The target is a SiaC family regulatory phosphoprotein domain-containing protein from Flavobacteriales, and the sequence used here may be a single domain of it. The site is a mostly helical surface where hydrophobic side chains lie beside charged and polar ones.

Target sequence: MDNNLSNNLLIKEGKNTPKVVGNTNLSELIFKGNSYPENVLQFYTPIFNWIEELKNEKNEITVDCQFYYIASSSVIAFLKLLQKVESTFEKENIKFIWKYEEGDDDIKKIGQDYSTILNTPIEIIEVEES

The binder is a nanobody of 113 residues, which starts as: DVQLQASGGGSVQAGGSLRLSCVASQNLGTDVVMGWYRQVPGSQRERVALIFFDLTFYAGSVEGRFTISRDNAKNSIYLQMNNLKPEDSAVYYCRARYGDVYWGQGTQVTVSS

Folding the sequences together gives this model.
């Protein structure tokens, strides 16, 4: 039995879902890809659970996001996930990064909307197309 | 450009109620963050209440007393302000982000003790 083993989160990119990596040792949660799952609650629940468990080991978190497409149900679920981070960690120990590709005004707008609603600053970064 | 028309301010005794209205010049949809901010002289505008889809968000000082709502058919949002306190006295502004940020003209709320 290993009482010191850190539990990482790895969700491989699916057809309708992003790659999600939760690195417990680095206190990082990274999203990349598209999000329009048929069951938004089922997809996001393990990630919420990982955030709660991270607090048992760390007092800080970085959330780094690059979505290329995100459906309205995921926009709402992801906002609630960021609010869960705000309620779990102290504001000064949270870093939110929202990346959008040059010219993708729709993704940029969502980051700006989150920044309006949330209490933690979001670093909104334009990145070059790959 | 979007124009926002705010109304419903006035003077009221502490413990009273007021309802603010803000009408947009066009249909903005539910995916637009709209809301109310307030400002006292010499201070920055502070967020009071926001609405985004069916979600609502409140400043801690007004939670439980104020209710924001939206009527998309009328291109309108409302702020129901109950149990008003003298510290709620301010100029109230509605705001929408629709590409750019748009502000309504202010409406004065004055609460006397």
């Amino acid at each position: 039995m290993d009482n010191n083993l850190s539990n990482n989160l790895l969700i491989k990119e699916g057809k309708n879902t992003p790659k999600v990596v939760g690195n417990t040792n680095l206190s990082e949660l990274i999203f990349k890809g598209n999000s329009y799952p048929e069951n938004v609650l089922q997809f996001y629940t393990p990630i919420f659970n990982w955030i709660e468990e991270l607090k048992n080991e760390k007092n800080e978190i970085t959330v780094d996001c690059q979505f290329y497409y995100i459906a309205s149900s995921s926009v709402i679920a992801f906002l609630k996930l960021l609010q869960k981070v705000e309620s779990t960690f102290e504001k000064e120990n949270i870093k939110f990064i929202w990346k959008y590709e040059e010219g993708d005004d729709d993704i940029k707008k969502i980051g700006q909307d989150y920044s309006t609603i949330l209490n933690t600053p979001i670093e909104i970064i334009e990145v070059e197309e790959s | 450009d979007v124009q926002l028309q705010a109304s419903g301010g006035g003077s009221v005794q502490a413990g009273g109620s007021l309802r603010l209205s803000c009408v947009a010049s066009q249909n903005l949809g539910t995916d637009v963050v709209m809301g109310w901010y307030r400002q006292v002289p010499g201070s920055q505008r502070e967020r009071v209440a926001l609405i985004f889809f069916d979600l609502t968000f409140y400043a801690g000082s007004v939670e439980g007393r104020f209710t924001i709502s939206r009527d998309n058919a009328k291109n309108s949002i409302y702020l129901q302000m109950n149990n008003l306190k003298p510290e709620d006295s301010a100029v109230y502004y509605c705001r929408a982000r629709y590409g750019d940020v748009y502000w309504g003209q202010g409406t004065q709320v004055t609460v006397s003790s």

Residues are numbered sequentially along each chain, not by an antibody scheme. The site includes the target's hydrophobic V75, I76, L79 and I117, along with its more polar K109, Q112, D113 and T116. All structures and binding changes described here are computational predictions, not experimental observations. Each variant is made from the working design, meaning the best one so far, and is compared with it.

What does L50W do, given that this leucine in the binder's CDR2 rests against the target's T116 and I117?

Predicted binding is much weaker, so the starting sequence remains the working design. The model finds no reliable placement for the variant. A likely reason is that tryptophan's large, rigid ring system does not fit the space that leucine occupies.

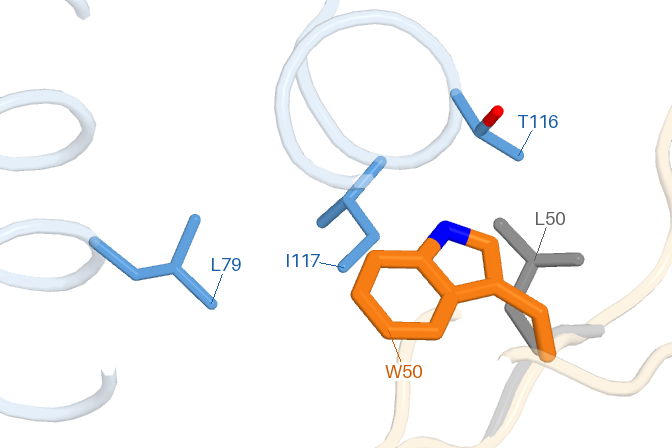
L50W is overlaid on the earlier design's pose, with the old side chain in gray, the new one in orange and target residues L79, T116 and I117 in blue. Throughout, dashed lines are the polar contacts of just the one model drawn; the text follows the consensus of the predictions, so the two can differ.

How does F52L+R97K fare, when the binder's F52 in CDR2 lies against target V75, L79 and I117, and its R97 in CDR3 against target Q112?

Predicted affinity decreases sharply, and neither mutation is kept. No dependable complex emerges from which to read new contacts. Leucine may cover the hydrophobic patch less well than a flat aromatic ring, but the lysine could also be responsible.

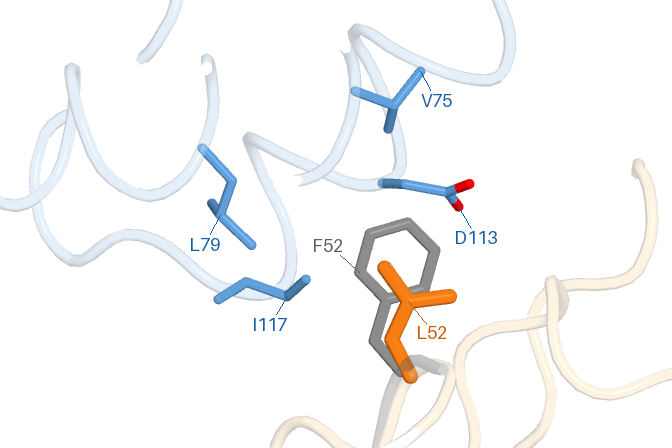
F52L is superimposed on the earlier design's pose, beside target V75, L79, D113 and I117.

The binder's V33 in CDR1 sits against target D113 and I117, while its L55 in CDR2 only grazes target I76, L79 and K80. What follows from V33E+L55V?

The pair makes predicted binding far weaker and is dropped. How the variant would sit on the target is uncertain. Glutamate would bring a negative charge close to the target's D113 and to a hydrophobic side chain, which is plausibly costly, although its effect cannot be separated from that of shortening L55.

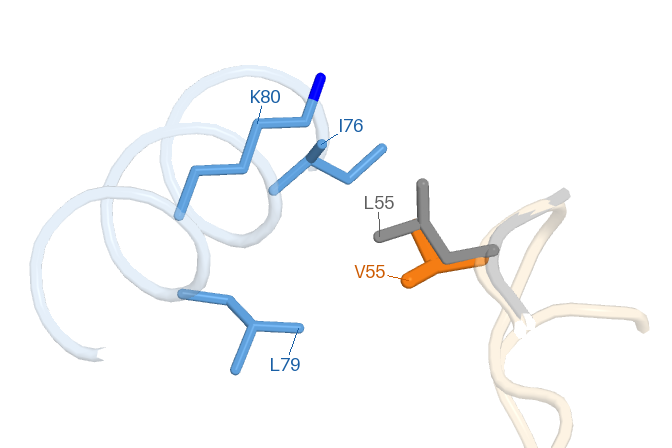
L55V appears on the earlier design's pose with target I76, L79 and K80.

What about D31P+L55F, which replaces a CDR1 aspartate whose backbone hydrogen-bonds to target K109, together with the binder's lightly engaged L55?

There is a large decrease in predicted affinity, and the working design stays as it is. The model cannot settle on a bound arrangement. Proline restricts the backbone and may pull the loop out of its hydrogen-bonding shape, while phenylalanine might crowd the target near I76, L79 and K80. Either could account for the result.

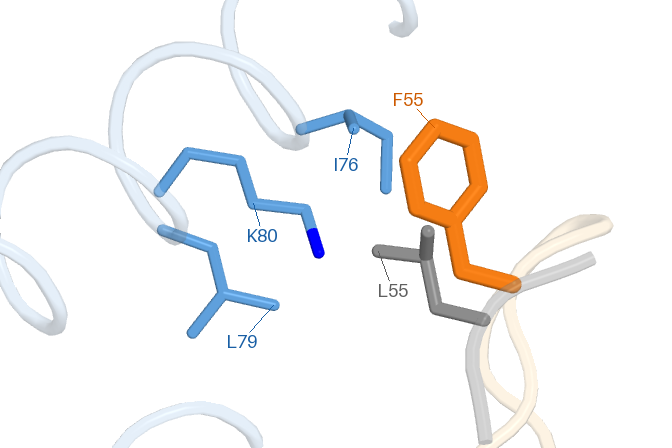
L55F is shown with target I76, L79 and K80.

What happens with D31N+Y98E, where the binder's D31 has that backbone bond to target K109 and its Y98 in CDR3 has no consistent contact?

Predicted binding is stronger, and this variant becomes the working design. N31 keeps the backbone hydrogen bond, and E98 just reaches the target's K109. A glutamate near that lysine may offer some electrostatic attraction, but the contacts change too little to explain the gain or assign it to one mutation.

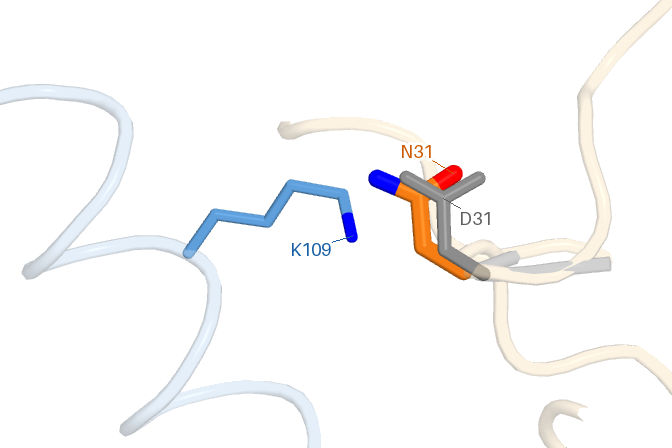
D31N is shown next to target K109.

In the working design, the binder's R97 leans on target Q112 and hydrogen-bonds to target T116. What is the effect of R97Q?

Predicted affinity increases, and Q97 is carried forward. The glutamine hydrogen-bonds to the target's D113 and T116 and to the backbone of its Q112. An amide can both donate and accept hydrogen bonds, which probably suits this polar stretch of helix better than the longer arginine, whose side chain is only a donor.

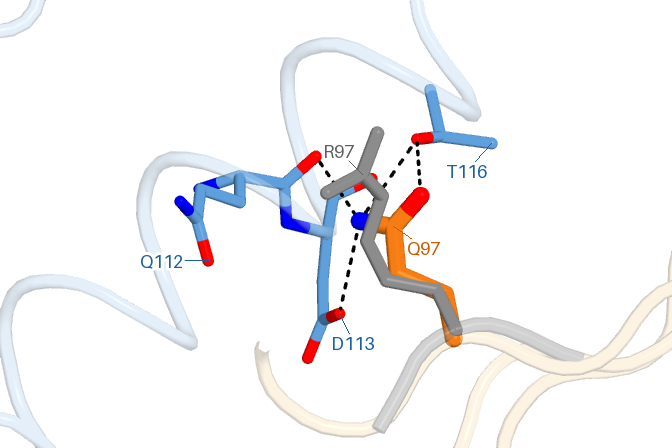
R97Q is drawn with target Q112, D113 and T116.

What comes of V32A+F52W, given that the binder's V32 in CDR1 makes no lasting contact and its F52 covers target V75, L79 and I117?

The variant has stronger predicted binding, so both mutations enter the working design. W52 retains the phenylalanine's contacts and extends to target D113 and Y114, while A32 stays out of steady contact. Elsewhere, the binder's E98 now presses against target K109 and forms a salt bridge with it, and its framework residue R47 gains a hydrogen bond to the backbone of target L118. The binder's F53 loses touch with target S72. Broader coverage by the larger ring is a plausible cause of the gain, though A32 could contribute by altering how CDR1 sits.

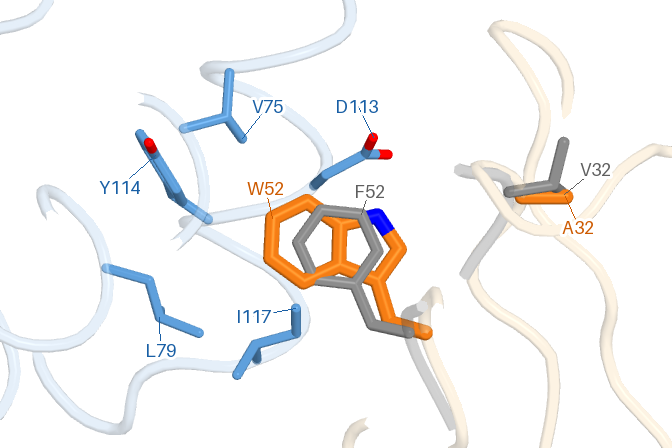
V32A+F52W is shown with target V75, L79, D113, Y114 and I117.

The binder's W52 now spans target V75, L79, D113, Y114 and I117, and its G99 in CDR3 brushes target K109 and Q112. How does W52Y+G99V compare?

Predicted affinity is essentially unchanged, and the working design keeps W52 and G99. Y52 gives up target Y114 but adds a hydrogen bond to D113, and V99 only skims target Q112. The binder's F53 regains target S72, while its R47 loses the bond to target L118 and its E98 loses both the packing and the salt bridge with target K109. These gains and losses may offset each other.

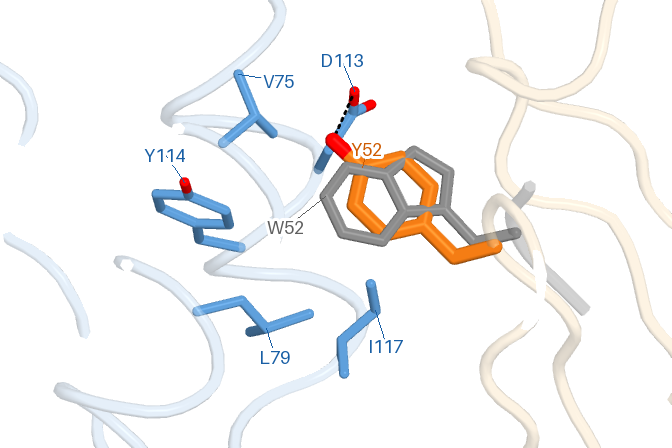
W52Y is drawn among target V75, L79, D113, Y114 and I117.

What does F53Q+F57E do to CDR2, where the binder's F53 contacts target I76 and its F57 contacts target L79 and I117?

Predicted binding becomes far weaker, and both phenylalanines stay. The variant has no trustworthy docked position. Polar and charged side chains are probably poor partners for these hydrophobic target residues, since burying them costs interactions with water. How much each mutation matters is unresolved.

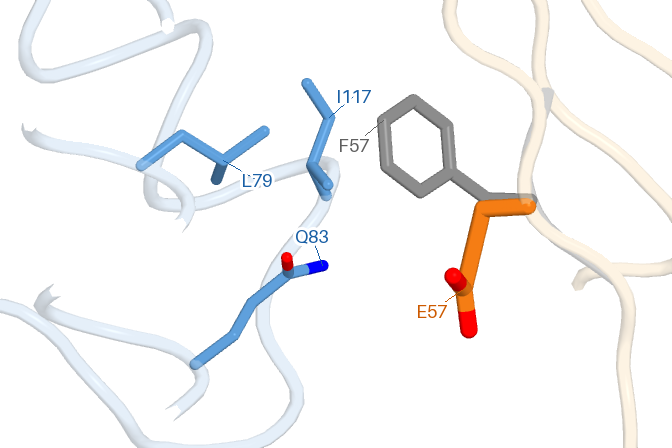
F57E is laid onto the earlier design's pose near target L79, Q83 and I117.

And F57I+R95A, which changes the same binder ring over target L79 and I117, along with a CDR3 arginine in faint contact with target T116?

Predicted affinity decreases steeply, so the pair is discarded. Again the model offers no reliable complex. Isoleucine is hydrophobic, but its short, branched shape may not replace a ring. Alternatively, R95 may help to support the binder's CDR3 despite making little contact with the target.

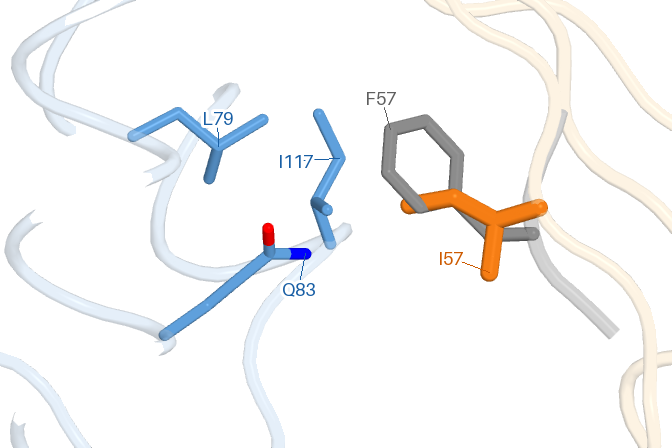
F57I is shown beside target L79, Q83 and I117.

How does F57M+R95I do at those same binder positions, with F57 against target L79 and I117 and R95 just reaching target T116?

Here too predicted binding is much weaker, and the working design is unaltered. The bound geometry is too uncertain to interpret. Flexible methionine may be no better a substitute for the ring than isoleucine, but both variants also remove R95, so the loss of that arginine explains them equally well.

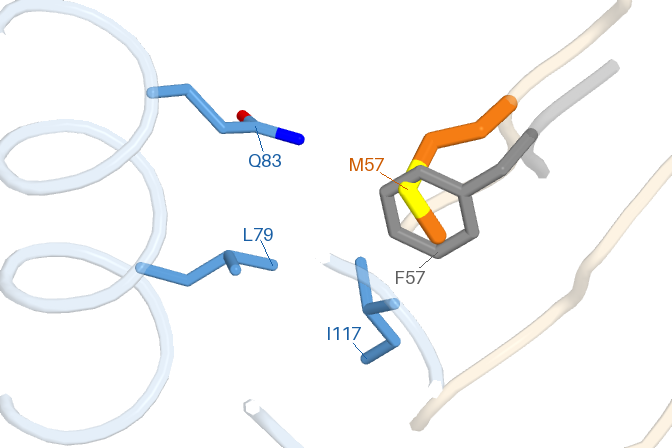
F57M is shown beside target L79, Q83 and I117.

What is the result of L50V, which shortens the binder leucine lying against target T116 and I117?

This single mutation greatly decreases predicted affinity and is not kept. V50 makes only marginal contact with target I117. The binder's V33 picks up contact with target T116, while its F53 comes away from target I76. Valine seems too short to fill the space, and since tryptophan also fares badly, the position appears to need something close to leucine's size and shape.

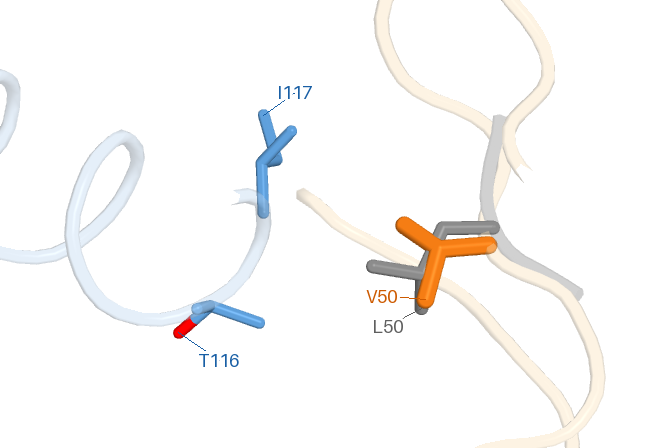
L50V is drawn with target T116 and I117.

The binder's Q97 hydrogen-bonds to target D113 and T116 and to the backbone of target Q112. What does Q97N change?

Predicted binding is far weaker with asparagine, so glutamine stays. N97 merely brushes target K109, Q112, D113 and T116, and its hydrogen bonds are gone. The binder's R47 also loses its bond to target L118, and its E98 no longer packs against target K109. Asparagine carries the same amide on a chain one carbon shorter, which suggests that reach matters here as well as chemistry.

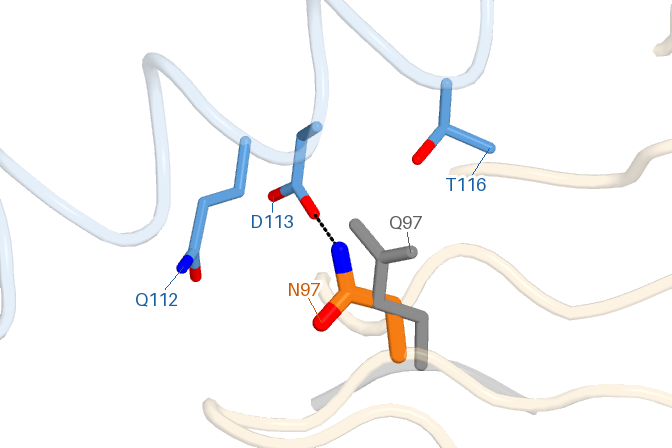
Q97N is drawn with target Q112, D113 and T116.

What happens when W52M replaces the binder tryptophan that covers target V75, L79, D113, Y114 and I117?

A large decrease in predicted affinity follows, and the mutation is set aside. The model cannot place this variant with any certainty. Because nothing else changes, hydrophobicity alone appears insufficient at position 52. A broad, rigid aromatic face is probably what fits, which agrees with the earlier variant carrying leucine there.

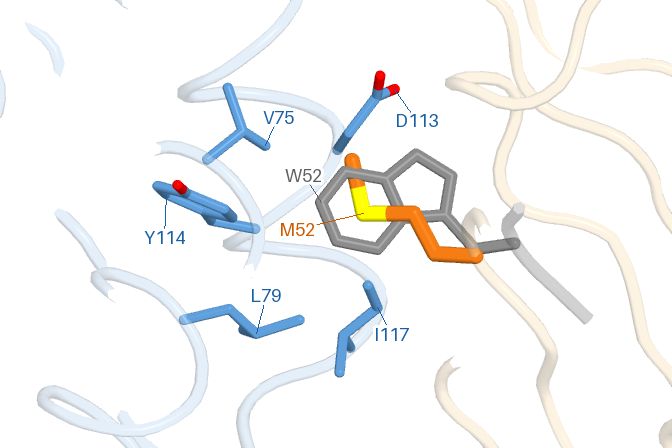
W52M is shown among target V75, L79, D113, Y114 and I117.

What about N31D, which restores the binder's original aspartate at the position whose backbone hydrogen-bonds to target K109?

Predicted binding is about the same, and the working design retains N31. D31 keeps the backbone bond and adds packing and a salt bridge with target K109, while the binder's R47 loses its bond to target L118. The extra salt bridge may add little because the binder's E98 already pairs with that lysine. The result also hints that Y98E drives the earlier gain from D31N+Y98E, although the surrounding sequence now differs.

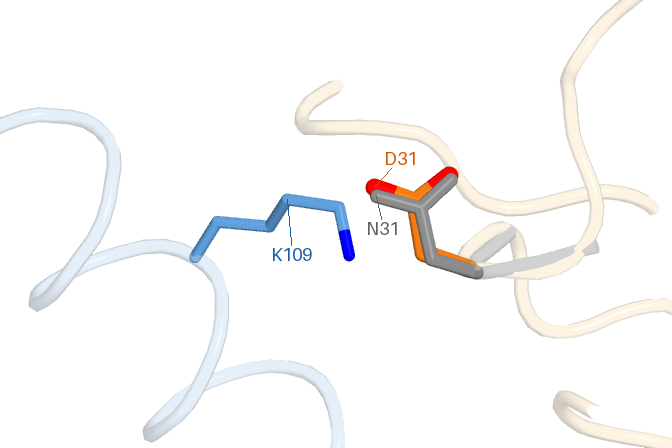
N31D is shown next to target K109.

How does W52Y fare by itself, starting from the binder tryptophan's contacts with target V75, L79, D113, Y114 and I117?

Predicted affinity increases, and Y52 joins the working design. The tyrosine lies against target V75, L79, D113 and I117 and hydrogen-bonds to D113. The binder's F53 regains target S72, while the contact with target Y114 and the bond from binder R47 to target L118 are lost. Tyrosine probably suits this boundary by offering a ring to the hydrophobic patch and a hydroxyl to the aspartate. This variant differs from W52Y+G99V only at position 99, so the valine seems to cancel the benefit, perhaps by disturbing the salt bridge between binder E98 and target K109, which survives here.

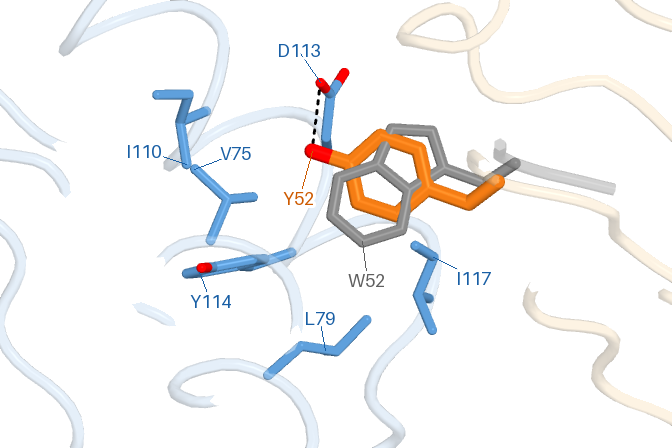
W52Y is drawn with target V75, L79, I110, D113, Y114 and I117.

What does N31K+V33N do, when the binder's N31 bonds through its backbone to target K109 and its V33 rests on target D113 and I117?

Predicted binding is weaker, and neither mutation is adopted. K31 only grazes target S72 and D113, and N33 makes slight contact with target D113, T116 and I117. The binder's F57 also loses target L79, and its Q97 loses the hydrogen bond to target D113. Lysine may be repelled by the target's K109, and asparagine may pack less well than valine, but the two effects are not separated.

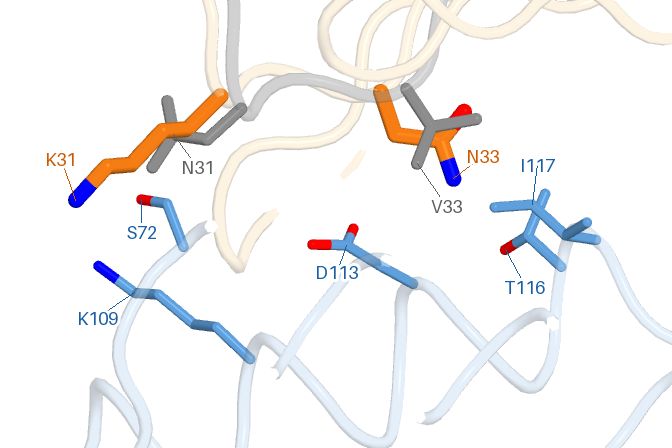
N31K+V33N is shown with target S72, K109, D113, T116 and I117.

Which design comes out best overall?

It is the one carrying D31N+V32A+F52Y+R97Q+Y98E. Its predicted binding is far stronger than that of the starting design, and its interface is modelled with confidence.

Final sequence: DVQLQASGGGSVQAGGSLRLSCVASQNLGTNAVMGWYRQVPGSQRERVALIYFDLTFYAGSVEGRFTISRDNAKNSIYLQMNNLKPEDSAVYYCRAQEGDVYWGQGTQVTVSS

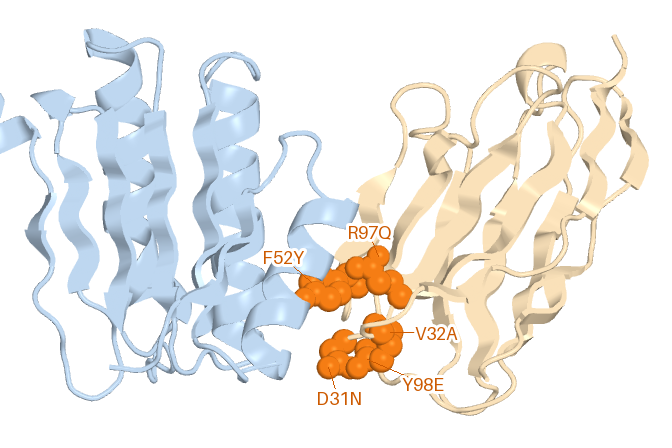
The whole final complex is shown with the target in pale blue, the binder in pale orange and the side chains that differ from the start as orange spheres.

What, then, does this target want from a binder?

The predictions favor a hydrophobic, largely aromatic CDR2 over the target's V75, I76, L79 and I117. Binder position 52 does best with an aromatic ring, especially tyrosine, which can also hydrogen-bond to target D113. Position 50 favors leucine over both valine and tryptophan. The binder's V33, F53, L55 and F57 complete the packing and are best left in place, although each is changed only alongside another mutation.

On the polar side, the predictions favor glutamine at binder position 97, with the reach to bond to target Q112, D113 and T116, and probably glutamate at 98, opposite target K109. Either asparagine or aspartate at binder position 31 preserves the backbone bond to that lysine. The binder's R47, which is never varied, bonds to target N119 and the backbone of target I117.

The changes most clearly disfavored are resizing the binder's L50, removing the ring at 52 and shortening Q97. Valine in place of G99 appears to cost predicted affinity as well. Paired mutations give more tentative warnings against polar or charged side chains at 33, 53 and 57, proline or lysine at 31, and replacing F57 and R95 together.